The target is a glutathione S-transferase from a flowering plant (Mesangiospermae).

Target sequence: MEASTVGGFQLLGFWASPFSLKVEVALKLKGIPYEYQEEDLQKKSDSLLRFNPIYKTVPVLAHDGRPIAESLIILEYLDDILADPPLLPADPYSRSRIRFWVDFFYTKVCAKFHQELDYALP

Starting nanobody, numbered sequentially along the chain: EVQLVESGGGLVQPGGSLRLSCAASGRTDSLIIQGWYRQAPGKGRELVAGINALRGRKGYADSVKGRFTISRDNAKNTLYLQMNSLRPEDTAVYYCAFGDFSSGYIGFSDSGYWGQGTLVTVSS

Predicted structure:
């Protein structure tokens, strides 16, 4: 009967992705139960294409069927819904620097090399 | 330094099984992404199976899914590939590779460590 867990979370991930790993570790640190779905990035599932139609990448965290994409955004979301233990620095300046470098690599570097640098875990 | 030694290759009939081993030595604690590649003569090298040694998540090429199983023995620092229901098209030199996340996330060629390879021949 217990199909609806307290968390209601599903993580779409890829076995070799550091970004997927970081979200998995974050969920474990927060004690949030989740279902995991492994994606084949050469044959992406209908769920992935529906949940992240713009980038079609992992990780994607679905909370009660509502998707949150991109590892840094997911970590911020998890900190917003359950503050302890924190995943990102408490210091606002440090957080702003993380956001700057993620944006820089995403905008200027990642598109060419399909890389995403994640500074969420110190 | 890290060294990887493959073993377990050989000649086997179609439908048979083999287990490949990759014994790792040296400091491999940070080499979380581990896998098996194969290269048939005259063809490119392809990923067969991979494992995230930290979480145990695994990935397989479509051509081997359901027939091959990747696993680790952490105590022996050894990576395995159990190959069942072998077919002639599985004939190739099989290589193991270890890498970390900083080495390019997918693929091991630029910053990964590779073994010397072990030949698997599937033939009547």
């Amino acid at each position: 009967m217990e199909a609806s867990t307290v968390g209601g979370f599903q993580l779409l991930g890829f076995w070799a992705s550091p970004f997927s790993l970081k979200v998995e570790v974050a969920l474990k640190l927060k004690g949030i139960p989740y279902e995991y779905q492994e994606e084949d990035l050469q044959k992406k599932s209908d769920s992935l294409l529906r949940f992240n139609p713009i980038y079609k990448t992992v990780p994607v965290l679905a909370h009660d069927g509502r998707p949150i994409a991109e590892s840094l955004i997911i970590l911020e979301y998890l900190d917003d819904i359950l503050a302890d233990p924190p995943l990102l620095p408490a210091d606002p300046y440090s957080r702003s620097r993380i956001r700057f470098w993620v944006d820089f690599f995403y905008t200027k570097v990642c598109a060419k090399f399909h890389q995403e640098l994640d500074y969420a875990l110190p | 330094e890290v060294q990887l030694v493959e073993s377990g290759g050989g000649l086997v009939q179609p439908g048979g099984s083999l287990r490949l081993s990759c014994a790792a030595s040296g400091r491999t604690d940070s080499l979380i992404i581990q896998g098996w590649y194969r290269q048939a003569p005259g063809k490119g090298r392809e990923l067969v199976a991979g494992i995230n040694a930290l979480r145990g998540r695994k990935g397989y090429a479509d051509s081997v899914k359901g027939r091959f199983t990747i696993s680790r023995d952490n105590a022996k620092n050894t990576l395995y590939l159990q190959m069942n229901s072998l077919r002639p098209e599985d004939t190739a030199v099989y290589y193991c590779a270890f890498g970390d996340f900083s080495s390019g996330y997918i693929g091991f060629s630029d910053s990964g460590y590779w073994g010397q390879g072990t030949l698997v021949t599937v033939s009547s």

All structures here are predictions, and every binding outcome is computed from them rather than measured.

What does arginine in place of Phe101 do in the nanobody's CDR3? Predicted affinity falls. Neither version settles into a reliable pose, so contacts cannot explain the drop, and the starting design remains the template.

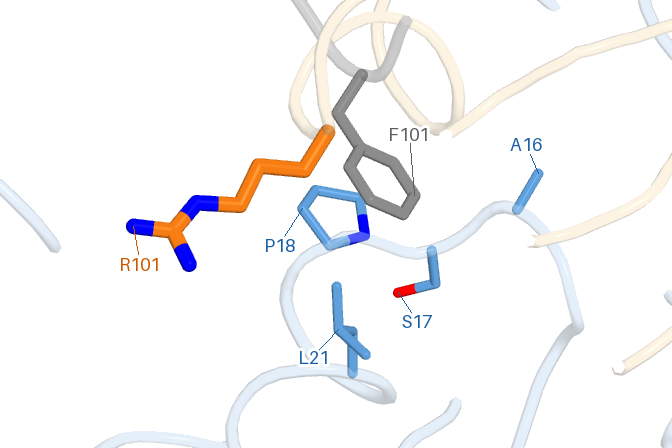
Arginine in place of Phe101 with target Ala16, Ser17, Pro18 and Leu21; in close-ups the old side chain is gray, the new one orange and the target's residues blue. Here and below, any dashes link polar atoms that lie close in one sampled model; the text counts only contacts that most of the models share.

How does tyrosine in place of Phe101 fare? Predicted affinity is about the same. Tyrosine keeps the ring that arginine lacks, which may be why it is tolerated, but the pose is still uncertain. Phe101 stays.

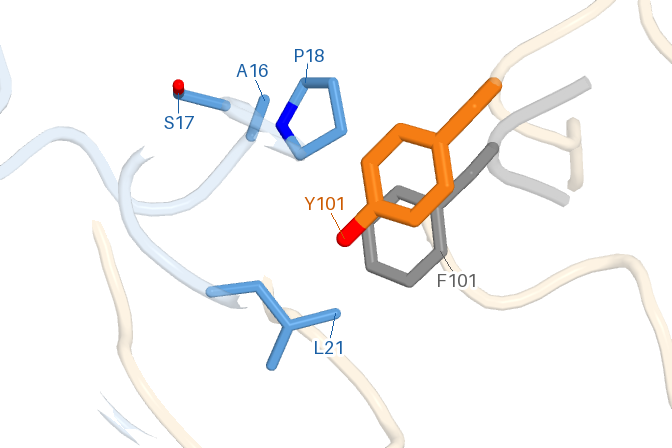
Tyrosine in place of Phe101, with target Ala16, Ser17, Pro18 and Leu21.

What about methionine in place of Gly104, also in CDR3? The edit is computed to be favorable. A credible pose now appears, with methionine lying against the target's Trp15, Ala16 and Leu117. Its flexible, nonpolar side chain probably supplies an anchor that glycine cannot. Met104 enters the template.

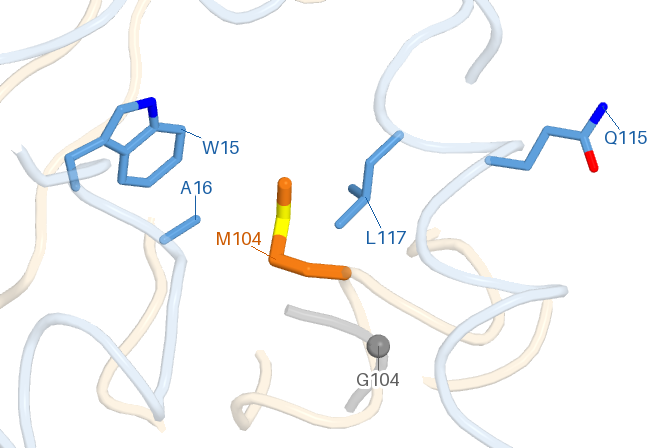
Methionine in place of Gly104, with target Trp15, Ala16, Gln115 and Leu117.

In CDR2, what follows from histidine in place of Arg55? The modelled interaction holds about level. Arginine touches the target's Leu21, forms a salt bridge with Glu24 and hydrogen-bonds to Tyr34, but sits near the like charge of Lys28. Histidine rests on target Trp15 and Leu21, and the binder's Asn52 also gains contact with Trp15. Lost bonds may be offset by new packing and less repulsion. The template is unchanged.

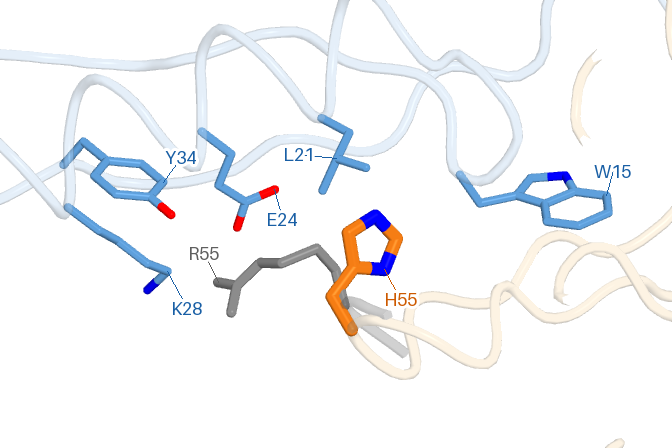
Histidine in place of Arg55, with target Trp15, Leu21, Glu24, Lys28 and Tyr34.

And phenylalanine in place of Arg55? Predicted affinity rises. The salt bridge and hydrogen bond go, but the ring lies along the target's helix at Leu21, Glu24, Val25 and Lys28. Binder Leu54 picks up target Leu21, while binder Tyr105 loses target Cys110. Since histidine also eases the repulsion without a gain, broader nonpolar packing is the likelier cause. Phe55 is carried forward.

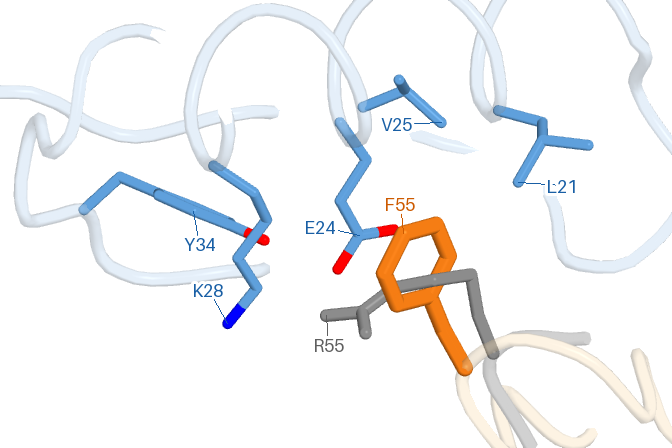
Phenylalanine in place of Arg55, with target Leu21, Glu24, Val25, Lys28 and Tyr34.

What happens with glycine in place of Arg57 in CDR2? Predicted affinity falls sharply. Arginine packs against the target's Trp15 and Tyr36 and pairs with Glu24, whereas glycine only grazes Trp15, Tyr36 and Glu38. Losing both packing and a charge pair evidently outweighs a new contact between binder Asn52 and target Trp15. Arg57 stays.

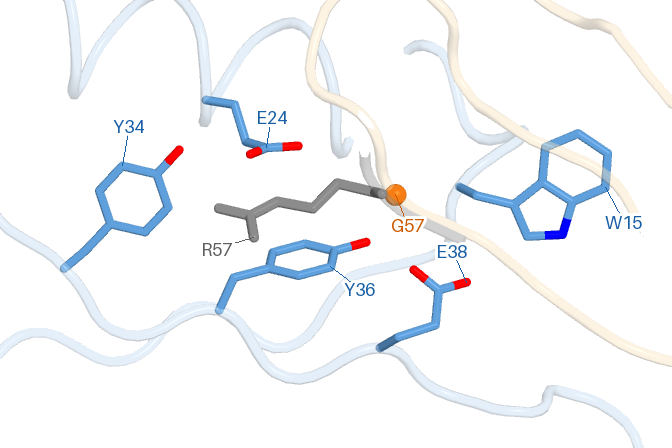
Glycine in place of Arg57, with target Trp15, Glu24, Tyr34, Tyr36 and Glu38.

How does CDR3 respond to threonine in place of Tyr105? Predicted affinity barely moves. The binder's tyrosine sits against the target's Pro18 and Phe105, while threonine meets target Glu116 instead. Those ring contacts seem replaceable, though the template keeps them.

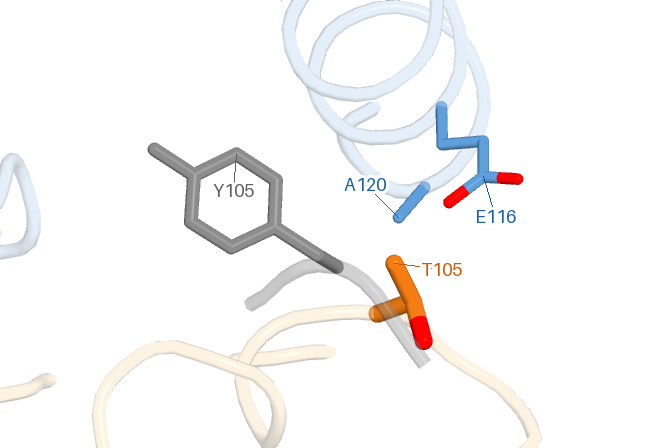
Threonine in place of Tyr105, with target Glu116 and Ala120 and the old binder laid onto the new pose.

What comes of leucine in place of Ser103 in CDR3? The edit is computed to be neutral, although the pose shifts. Neither residue keeps a lasting contact with the target, so the added nonpolar surface apparently has nothing to cover. Ser103 stays.

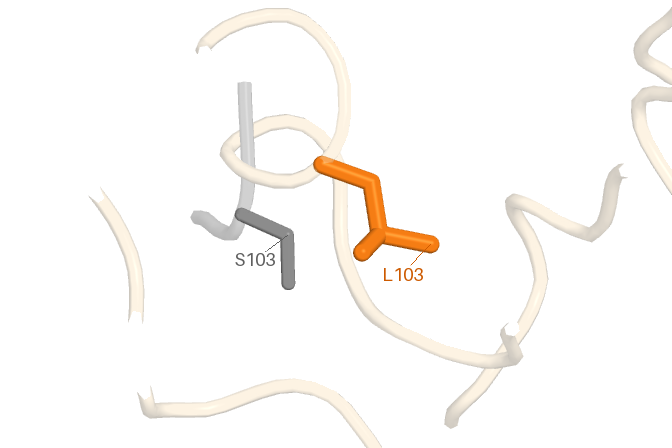
Leucine in place of Ser103, with the old binder laid onto the new pose and no target residue near enough to draw.

Further along CDR3, what about valine in place of Phe108? The modelled interaction is essentially unchanged. Neither side chain touches the target consistently, which probably explains why size matters little here. The template keeps Phe108.

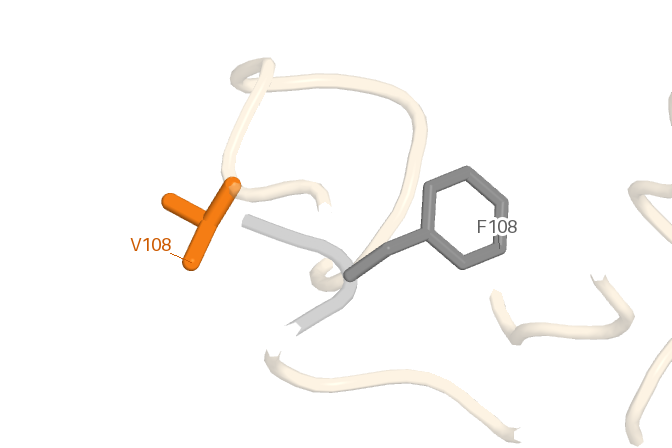
Valine in place of Phe108, with the old binder laid onto the new pose and no target residue near enough to draw.

What is the effect of serine in place of Gly59 in CDR2? Predicted affinity is lower. Glycine just brushes the target's Trp15, and serine presses against it. Closer contact need not help: a polar hydroxyl may be poorly accommodated beside this ring, though the contacts alone do not settle the cause. Gly59 stays.

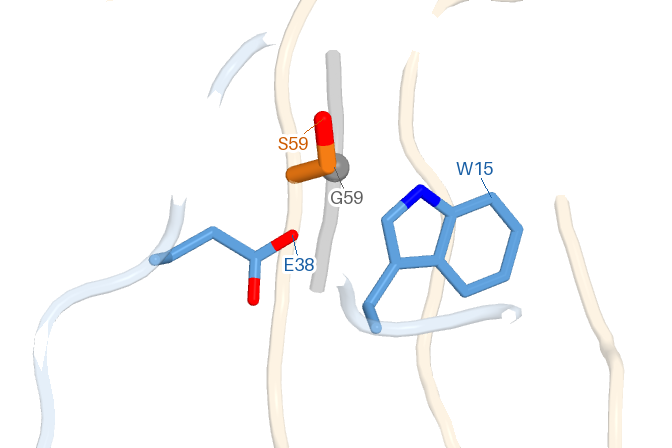
Serine in place of Gly59, with target Trp15 and Glu38.

How does glycine in place of Asn52 fare in the same loop? The modelled interaction gets stronger. Asparagine's hydrogen bond to the backbone of target Trp15 gives way to a faint touch, and the pose shifts. Binder Phe101 leaves target Ala16 and Ser17 and gains Lys22, binder Met104 reaches target Leu21, and binder Tyr105 reaches target Phe19. Removing the side chain may let CDR3 sit better on the helix. Gly52 joins the template.

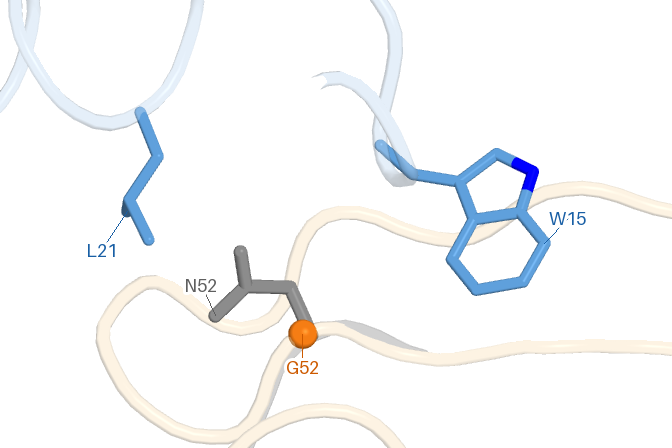
Glycine in place of Asn52, with target Trp15 and Leu21.

On this template, what does valine in place of Arg57 do? Predicted affinity is much lower, and no dependable pose remains. Short and nonpolar, valine cannot reproduce arginine's salt bridge to target Glu24 and probably covers less of Trp15 and Tyr36. The edit is dropped.

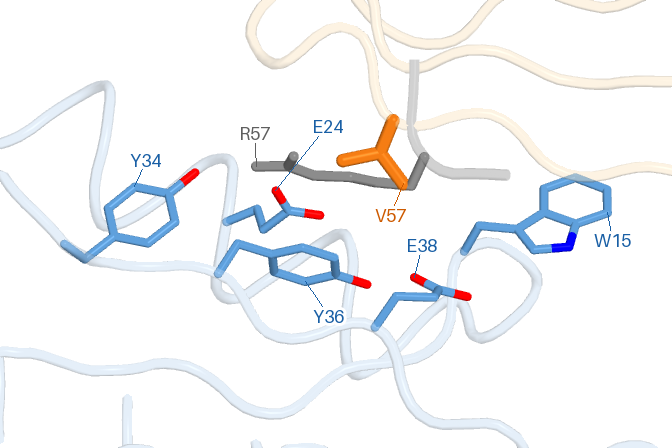
Valine in place of Arg57, with target Trp15, Glu24, Tyr34, Tyr36 and Glu38.

And phenylalanine in place of Arg57? The modelled interaction gets far weaker, again without a trustworthy pose. A ring could in principle pack against the target's Trp15 and Tyr36, but this one offers Glu24 no polar partner, suggesting that bulk alone is insufficient. The template is unchanged.

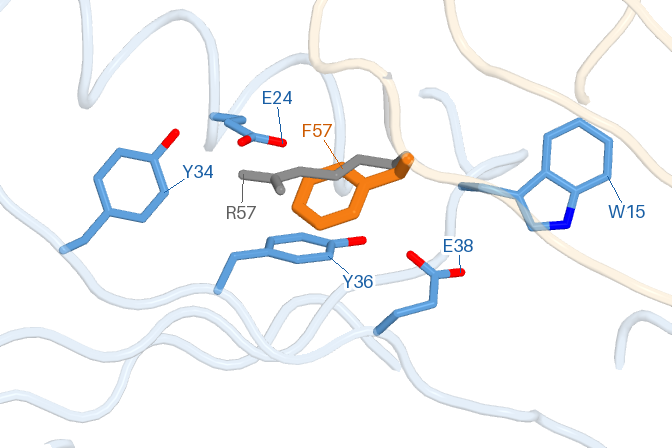
Phenylalanine in place of Arg57, laid onto the earlier design's pose, with target Trp15, Glu24, Tyr34, Tyr36 and Glu38.

What happens when one round combines methionine in place of Gln34 in CDR1 with histidine in place of Arg57? Predicted affinity is higher. Methionine, like glutamine, only skims the target's Trp15. Histidine preserves the packing on target Trp15 and Tyr36, lies against Glu24 and hydrogen-bonds to it, while binder Tyr105 loses a contact with target Cys110. Histidine seems to supply the polar partner that glycine, valine and phenylalanine lack, but neither edit is tested alone, so the gain belongs to the pair. Both enter the template.

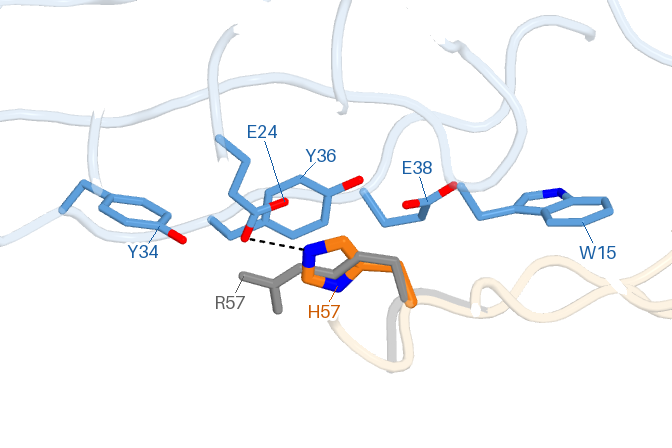
Histidine in place of Arg57, with target Trp15, Glu24, Tyr34, Tyr36 and Glu38.

Back in CDR3, what about methionine in place of Tyr105? Predicted affinity stays about level. Tyrosine now contacts the target's Pro18, Phe19 and Phe105 and hydrogen-bonds to Lys22. Methionine keeps only Pro18 and Phe105, and binder Phe101 also loses target Lys22. As with threonine, the tyrosine's particular contacts appear dispensable. Tyr105 is retained.

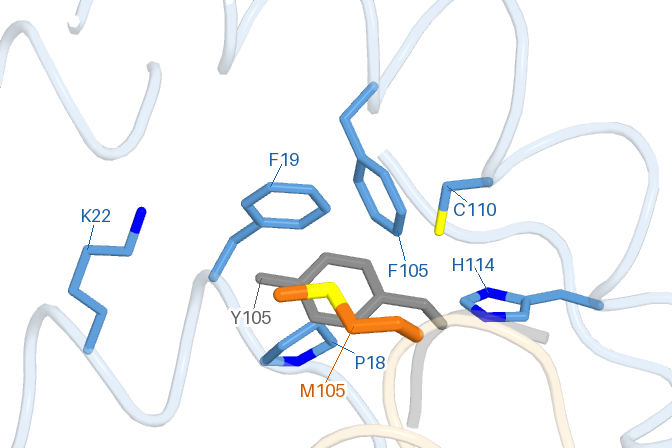
Methionine in place of Tyr105, with target Pro18, Phe19, Lys22, Phe105, Cys110 and His114.

What follows from glycine in place of Ile51 in CDR2, together with isoleucine in place of Gly107 in CDR3? The pair is computed to be strongly unfavorable. Binder position 51 hardly meets target Trp15 either way, while position 107 goes from grazing target Tyr119 to leaning on Trp15. The pose shifts, and binder Phe101, Met104 and Tyr105 lose target Lys22, Leu21 and Pro18, respectively. New bulk may displace CDR3, or losing Ile51 may loosen CDR2; the two cannot be separated. Neither is kept.

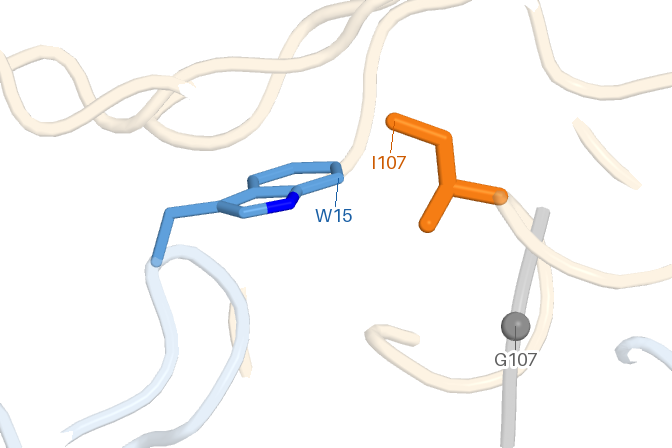
Isoleucine in place of Gly107, with target Trp15 and the old binder laid onto the new pose.

How does arginine in place of Lys58 fare in CDR2? The edit is computed to make little difference. Both side chains are positive and make only glancing contact with the target's Trp15 and Glu38, so the chemistry scarcely changes. Lys58 stays.

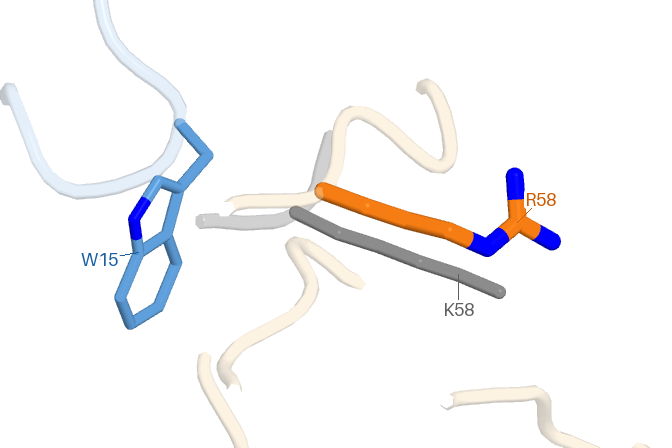
Arginine in place of Lys58, with target Trp15.

What comes of tyrosine in place of Gly50 in CDR2, along with proline in place of Tyr105? Predicted affinity falls steeply, and the pose becomes unreliable. In the template, Gly50 lies at the edge of target Trp15, and Tyr105 engages target Pro18, Phe19, Lys22 and Phe105. A large ring may crowd the tryptophan, or proline may distort CDR3. Either could be responsible, and both are discarded.

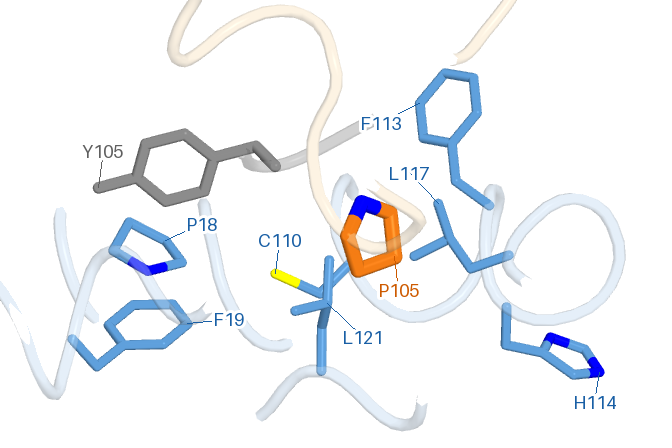
Proline in place of Tyr105, laid onto the earlier design's pose, with target Pro18, Phe19, Cys110, Phe113, His114, Leu117 and Leu121.

The best design overall carries Met34, Gly52, Phe55, His57 and Met104. Its predicted affinity is far higher than the starting nanobody's, and its interface is modelled with moderate confidence.

Final sequence: EVQLVESGGGLVQPGGSLRLSCAASGRTDSLIIMGWYRQAPGKGRELVAGIGALFGHKGYADSVKGRFTISRDNAKNTLYLQMNSLRPEDTAVYYCAFGDFSSMYIGFSDSGYWGQGTLVTVSS

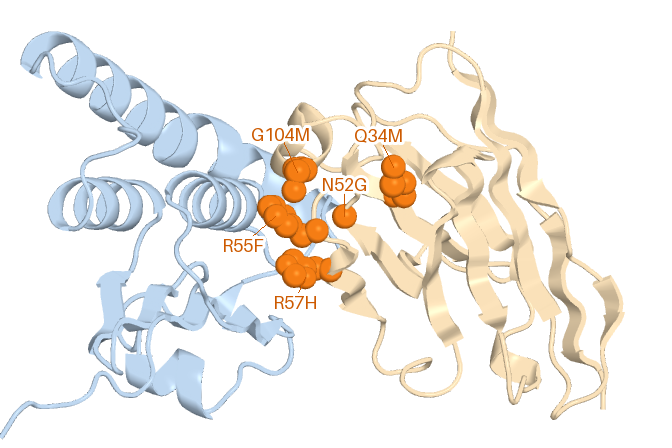
The whole final complex, with the target pale blue, the binder pale orange and side chains that differ from the start as orange spheres.

For this target, the predictions favor nonpolar packing around its Trp15 and the neighboring helix. Binder Ile33, Leu47 and His57 surround the tryptophan, while Leu54, Phe55, Phe101 and Met104 converge on target Leu21. Binder position 55 does best with a hydrophobic ring, 104 with a flexible nonpolar chain, and 101 seems to prefer an aromatic to arginine. Position 57 appears to need a side chain that both packs on target Trp15 and Tyr36 and bonds to Glu24, as arginine and histidine do.

Binder Tyr105 contributes contacts but tolerates threonine or methionine, and edits at 58, 103 and 108 change little. Binder Ile106 rests on target Phe113, and framework Asp62 and Lys65 form salt bridges with target Lys43 and Asp40, respectively, though no round tests these. The predictions favor glycine at binder positions 52 and 59, close to target Trp15. They argue against stripping the polar group from position 57, and against the paired edits that put bulk at 50 or 107.